# A nanobody against a Halomonas peptidase M23 domain protein

The surface covered by this nanobody was a patch of strands and adjoining loops on a peptidase M23 domain-containing protein from Halomonas, mixing hydrophobic and charged side chains. All structures described here were computed, and every gain, loss or tie in binding was an estimate rather than a measurement.

Target sequence: MLIQAREGMPVKAVHAGRVVFADWMRGFGNLLILDHGDQVMTLHAHLQQFHVEVGQAVSGGDTIGTVGTSGGHESSALYFEVRRNGDPIDPQAWIARR

Starting nanobody: QVQLVESGGRLVQTGGSLRLSCAASGDTFRRFLMGWFRQAPGKEREFVAAITWIRGRTYYADSVAGRFTISRDNAKNTVALQMNSLKPEDTAIYYCAALGTDSNGNIRLYWGQGTQVTVSS

Predicted complex (target, then binder):
Amino acid sequence: MLIQAREGMPVKAVHAGRVVFADWMRGFGNLLILDHGDQVMTLHAHLQQFHVEVGQAVSGGDTIGTVGTSGGHESSALYFEVRRNGDPIDPQAWIARR
Amino acid sequence: QVQLVESGGRLVQTGGSLRLSCAASGDTFRRFLMGWFRQAPGKEREFVAAITWIRGRTYYADSVAGRFTISRDNAKNTVALQMNSLKPEDTAIYYCAALGTDSNGNIRLYWGQGTQVTVSS
């Protein structure tokens, strides 16, 4: 899902997890992926900067990066996605279960 | 389906060396990163090392930096972990992991079944 925000706004982890990817990827720009266990991952694309590195553990609410336009995005926004067992799921449903 | 098979785990003495290997079979996905995690009894699974598939950029946990080296062989679709100067605290099940896109374009994180490394004092 695409979340409108100004460039440079902090991106925060919605739940505790571990950074399993933090690099540029075609189609996503700067992409950050957290592994939350239980086969759940969160994806954060088009970032301006990363504030974390692969392997780093994070807590819910930690700043993990900043909103950007990387990867050819014309306006600043956060692409956010939750995946269960590799398949996209409704982010609001997963977040509400907390 | 993609399957990751680790090999090389065994019992070694403190100060010894060991090389783990991970082979992908049924490989139809485009990987971005492969790496190693480990889990000791009663502890959470922890990151050990990772390598990006295209550019070969490496990442290491502080606890293993300077002692472990991750490498890849693109032709064989394998990743290896050279472990030197092994300590008893390195005792764990070592899991290979691969992040990539499957044949449907979905981003997937695959895990192997693990290989036991035991370092005796």

Residues are numbered sequentially along each chain, not by an antibody scheme. In the starting model, binder Phe32, Leu33, Leu99 and Ile107 covered a hydrophobic area formed by target Phe21, Met25, Phe28, Ile33 and Leu43. In CDR2, Arg55 and Arg57 formed salt bridges with target Asp23. Framework Phe37 lay against target Arg18, and Phe47 against target Val54 and Gly55.

Each mutant was made from, and compared with, the best design up to that point, called the parent sequence.

## p.Leu33Met

The p.Leu33Met mutant was predicted to bind about as strongly as the parent sequence. In CDR1, leucine rested on target Phe21, and methionine kept that contact while also reaching Val54. A flexible hydrophobic side chain of similar size seemed tolerable, but the extra reach brought no clear benefit, so leucine stayed.

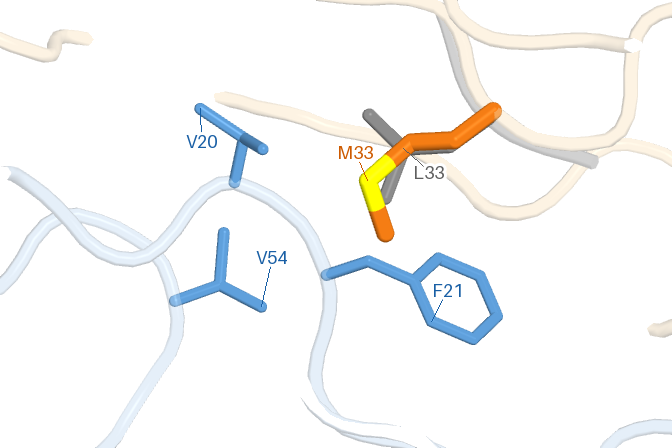
The p.Leu33Met site with target Val20, Phe21 and Val54, showing the old side chain in gray, the new one in orange and target residues in blue. These views use one predicted model apiece and draw its polar contacts as dashes; the text goes by what most predictions agree on, which may be fewer bonds.

## p.Leu33Phe

Modelled binding after p.Leu33Phe moved downward. Whereas leucine had sat against target Phe21, this mutant could not be placed reliably. Since methionine was tolerated, the bulk and rigidity of the ring were plausible causes. The mutation was dropped.

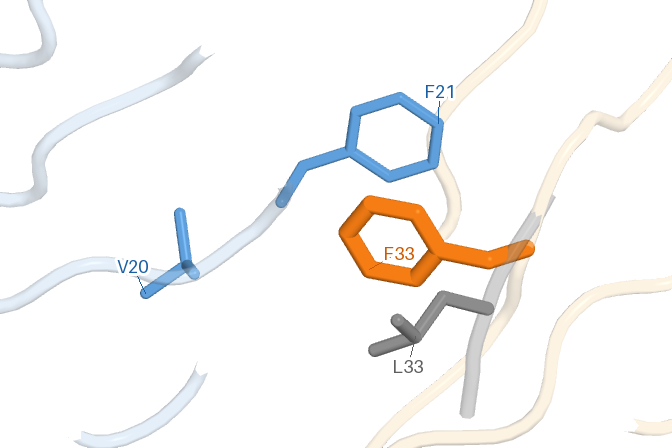
The p.Leu33Phe site with target Val20 and Phe21.

## p.Leu109Ile

With p.Leu109Ile, predicted binding came out weaker than for the parent sequence. This CDR3 leucine lay against target Asp35 and Met41, and its replacement left the binding arrangement uncertain. Isoleucine branches closer to the backbone, which may have disturbed the loop. Leucine was retained.

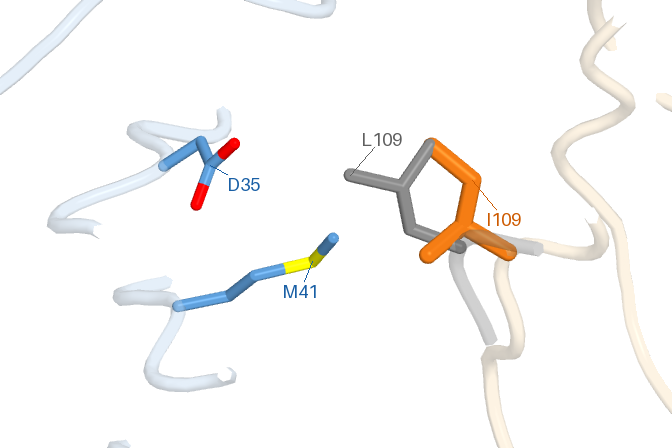
The p.Leu109Ile site with target Asp35 and Met41.

## p.Leu99Phe

Within CDR3, p.Leu99Phe decreased the computed affinity and was rejected. Leucine had nestled against target Phe21 and Ile33, whereas the mutant yielded no dependable complex. An aromatic ring may have been the wrong shape for this hydrophobic spot.

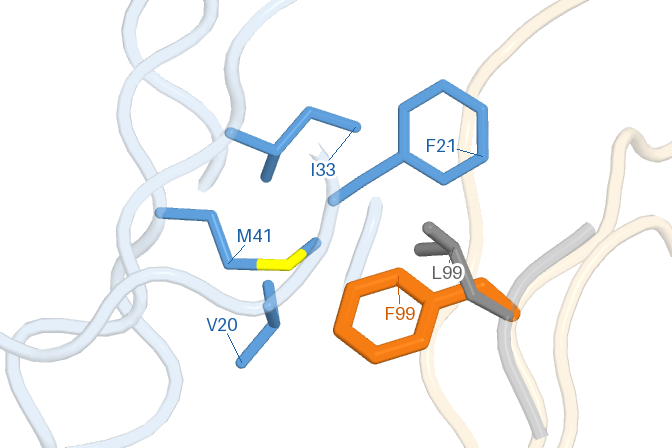
The p.Leu99Phe mutant overlaid on the parent's pose, with target Val20, Phe21, Ile33 and Met41.

## p.Tyr59Glu

The modelled interaction of the p.Tyr59Glu mutant lost strength against the parent sequence. The CDR2 tyrosine had covered target Val54, and with glutamate the docking became uncertain. A charged carboxylate was probably a poor substitute for a ring beside valine, so tyrosine remained.

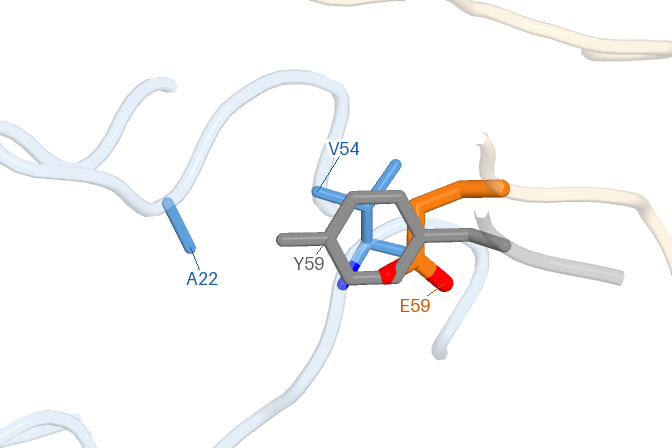
The p.Tyr59Glu site with target Ala22 and Val54.

## p.Ile107Ala

The p.Ile107Ala mutant was predicted to bind less strongly than the parent sequence. From CDR3, isoleucine reached target Phe28, Ile33 and Leu43. Alanine gave no trustworthy placement, and its methyl group was presumably too small to fill that hydrophobic space. The mutation was discarded.

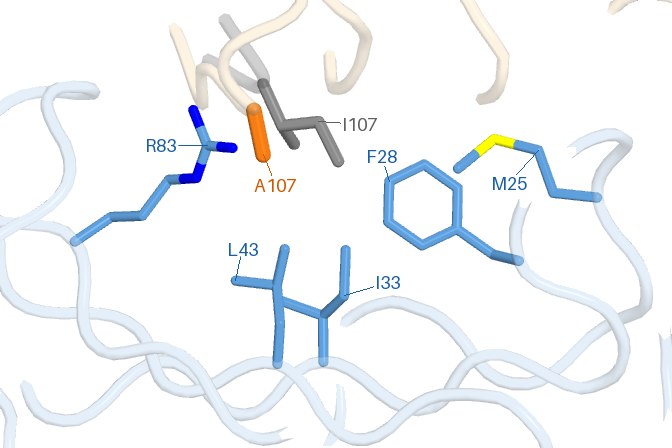
The p.Ile107Ala mutant overlaid on the parent's pose, with target Met25, Phe28, Ile33, Leu43 and Arg83.

## p.Leu99Met

After p.Leu99Met, computed binding fell. Leucine's contacts with target Phe21 and Ile33 again gave way to an uncertain complex. Both phenylalanine and methionine preserved hydrophobicity, so the position appeared to depend on leucine's compact, branched shape. Leucine was kept.

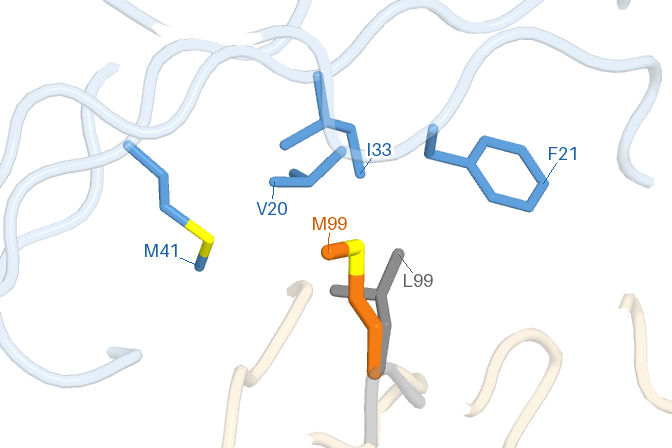
The p.Leu99Met mutant overlaid on the parent's pose, with target Val20, Phe21, Ile33 and Met41.

## p.Asn106Arg

With p.Asn106Arg, predicted binding came out stronger, and this mutant became the parent sequence. The CDR3 asparagine had only grazed target Arg83, Gly86 and Asp87. Arginine lay along Gly86 and Asp87 and formed a salt bridge with the latter. Its length and positive charge probably suited this acidic loop, outweighing the loss of contact between binder Leu99 and target Ile33.

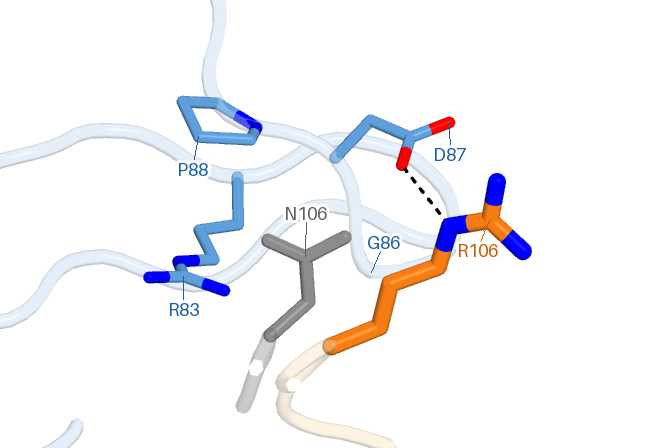
The p.Asn106Arg site with target Arg83, Gly86, Asp87 and Pro88.

## p.Arg108Ile

The p.Arg108Ile mutation increased the computed affinity and was carried forward with Arg106. In the parent, this CDR3 arginine leaned on target Asn85, whereas isoleucine only brushed Met41 and Gly86. Elsewhere, binder Ile107 gained a backbone-to-backbone hydrogen bond with target Gly86, binder Leu99 reached target Met41, and binder Tyr59 met target Glu53. The benefit therefore seemed indirect, perhaps from a better-seated loop.

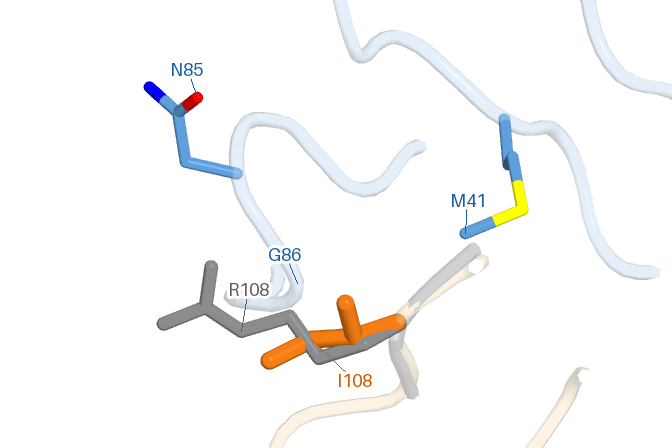
The p.Arg108Ile site with target Met41, Asn85 and Gly86.

## p.Leu33Asn

The modelled interaction of the p.Leu33Asn mutant lost a great deal of strength. By now, leucine touched both target Phe21 and Val54. Asparagine exchanged those contacts for a hydrogen bond to the backbone of target Val20, which apparently could not repay the lost hydrophobic packing. The parent sequence stood.

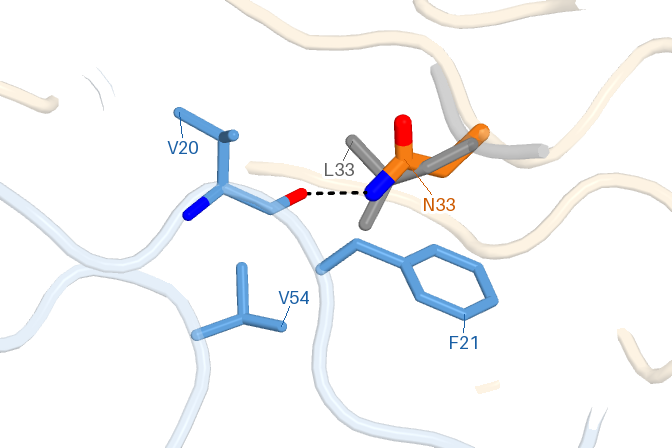
The p.Leu33Asn site with target Val20, Phe21 and Val54.

## p.Arg55Tyr

The p.Arg55Tyr mutant was predicted to bind less strongly than the parent sequence and was set aside. The CDR2 arginine had paired with target Asp23, while tyrosine made no persistent contact with the target. Losing the charge pair was the likely cost.

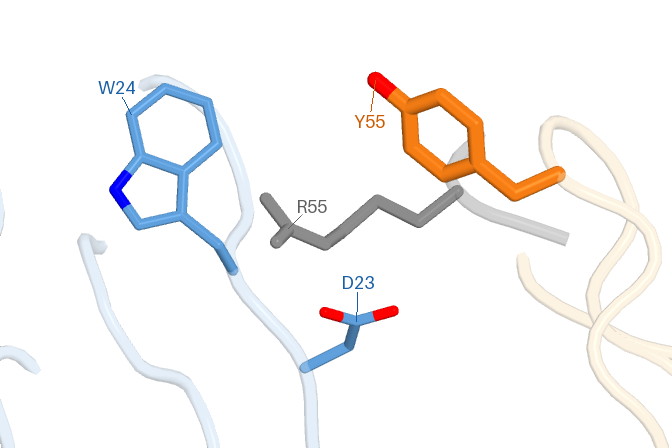
The p.Arg55Tyr site with target Asp23 and Trp24.

## p.Arg106Trp

Computed binding after p.Arg106Trp moved sharply downward. Arginine had contacted target Gly86 and formed a salt bridge with Asp87, but the tryptophan mutant could not be positioned with confidence. A large neutral ring seemed unable to replace the charge, so arginine stayed.

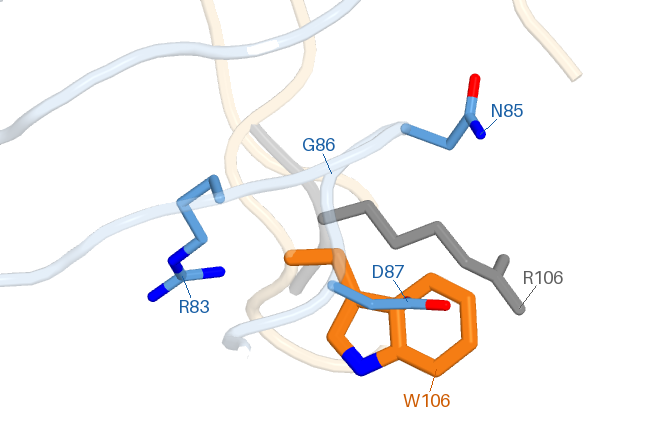
The p.Arg106Trp site with target Arg83, Asn85, Gly86 and Asp87.

## p.Arg106Gln

With p.Arg106Gln, predicted binding came out far weaker, and the mutation was rejected. No reliable arrangement replaced arginine's hold on target Gly86 and Asp87. Glutamine is polar and flexible, but shorter and uncharged. Together with asparagine and tryptophan, it suggested that the position needed both reach and positive charge.

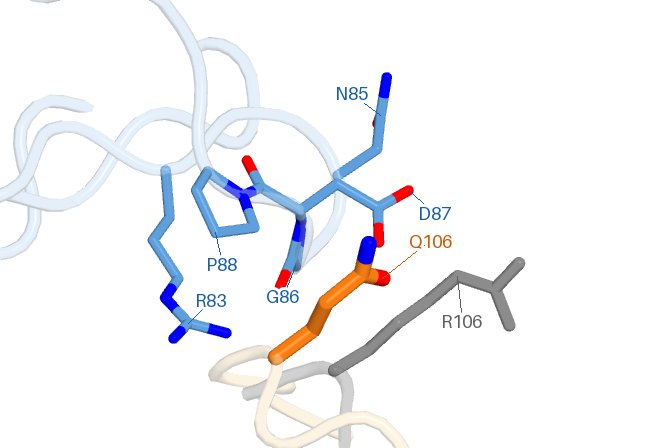
The p.Arg106Gln mutant overlaid on the parent's pose, with target Arg83, Asn85, Gly86, Asp87 and Pro88.

## p.Leu33Phe revisited

In the parent carrying Arg106 and Ile108, p.Leu33Phe greatly decreased the computed affinity. The ring settled on target Val20 in place of leucine's partners, Phe21 and Val54, while binder Leu99 lost its own contact with Val20. This suggested that the larger side chain crowded its neighbour, and it was again discarded.

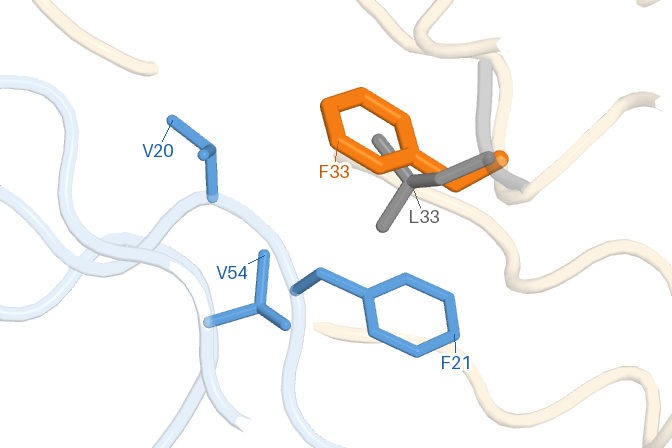
The p.Leu33Phe site with target Val20, Phe21 and Val54.

## p.Thr101Met

The modelled interaction of the p.Thr101Met mutant gained strength, making it the new parent sequence. The CDR3 threonine had no lasting contact with the target, whereas methionine reached target Phe28. A longer, nonpolar side chain probably suited that aromatic ring well enough to offset the loss of contact between binder Phe47 and target Arg18.

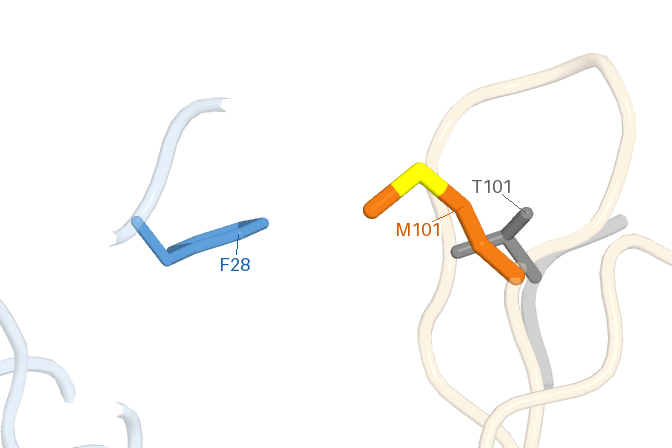
The p.Thr101Met site with target Phe28.

## p.Leu33Asn revisited

With Met101 in place, the p.Leu33Asn mutant was predicted to bind far less strongly than the parent sequence. Asparagine again hydrogen-bonded to the target Val20 backbone and this time kept contact with Phe21, but it lost Val54. Binder Phe32 also lost target Leu31 and Ile33, and binder Thr52 lost its hydrogen bond to target Asp23. New contacts from binder Phe47 to target Arg18 and from binder Leu109 to target Asp35 did not compensate. The polar substitution appeared to unsettle the surrounding interface, and leucine was retained.

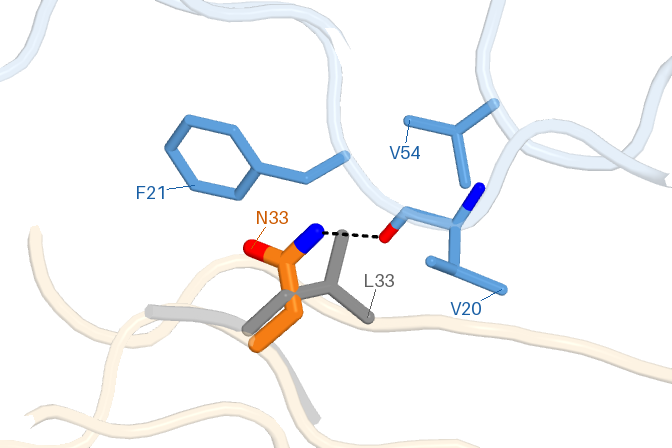
The p.Leu33Asn site with target Val20, Phe21 and Val54.

## The resulting design

The best design combined p.Thr101Met, p.Asn106Arg and p.Arg108Ile, all in CDR3. It was predicted to bind far better than the starting nanobody, although confidence in its interface was only moderate.

Final nanobody: QVQLVESGGRLVQTGGSLRLSCAASGDTFRRFLMGWFRQAPGKEREFVAAITWIRGRTYYADSVAGRFTISRDNAKNTVALQMNSLKPEDTAIYYCAALGMDSNGRIILYWGQGTQVTVSS

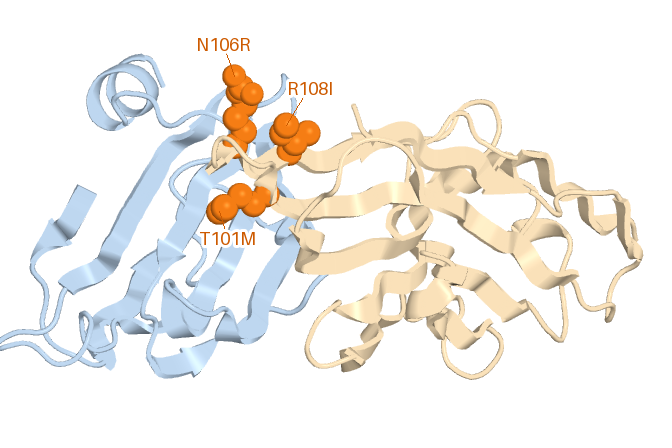
The whole final complex, with the target in pale blue, the binder in pale orange and side chains that differ from the start as orange spheres.

## What the predictions favored at this surface

The predictions favored well-fitted hydrophobic side chains around target Phe21. Binder position 33 suited leucine or methionine, and position 99 preferred leucine. Binder Phe32 also covered this area, though it was never varied. Nearby, methionine at binder position 101 reached target Phe28, and isoleucine at 107 rested on target Leu43. Binder Tyr59 was preferred to glutamate beside target Val54.

Positive charge was favored opposite the target's aspartates, with binder Arg55 and Arg57 facing Asp23 and binder Arg106 facing Asp87. The Asp87 pairing was less certain, because the final model showed packing there without the salt bridge. Isoleucine was preferred to arginine at binder position 108, possibly because it let the CDR3 backbone hydrogen-bond to target Gly86.

The binder changes to avoid, according to these predictions, were phenylalanine at 33 or 99, asparagine at 33, methionine at 99, alanine at 107, isoleucine at 109, and neutral replacements for Arg55 or Arg106.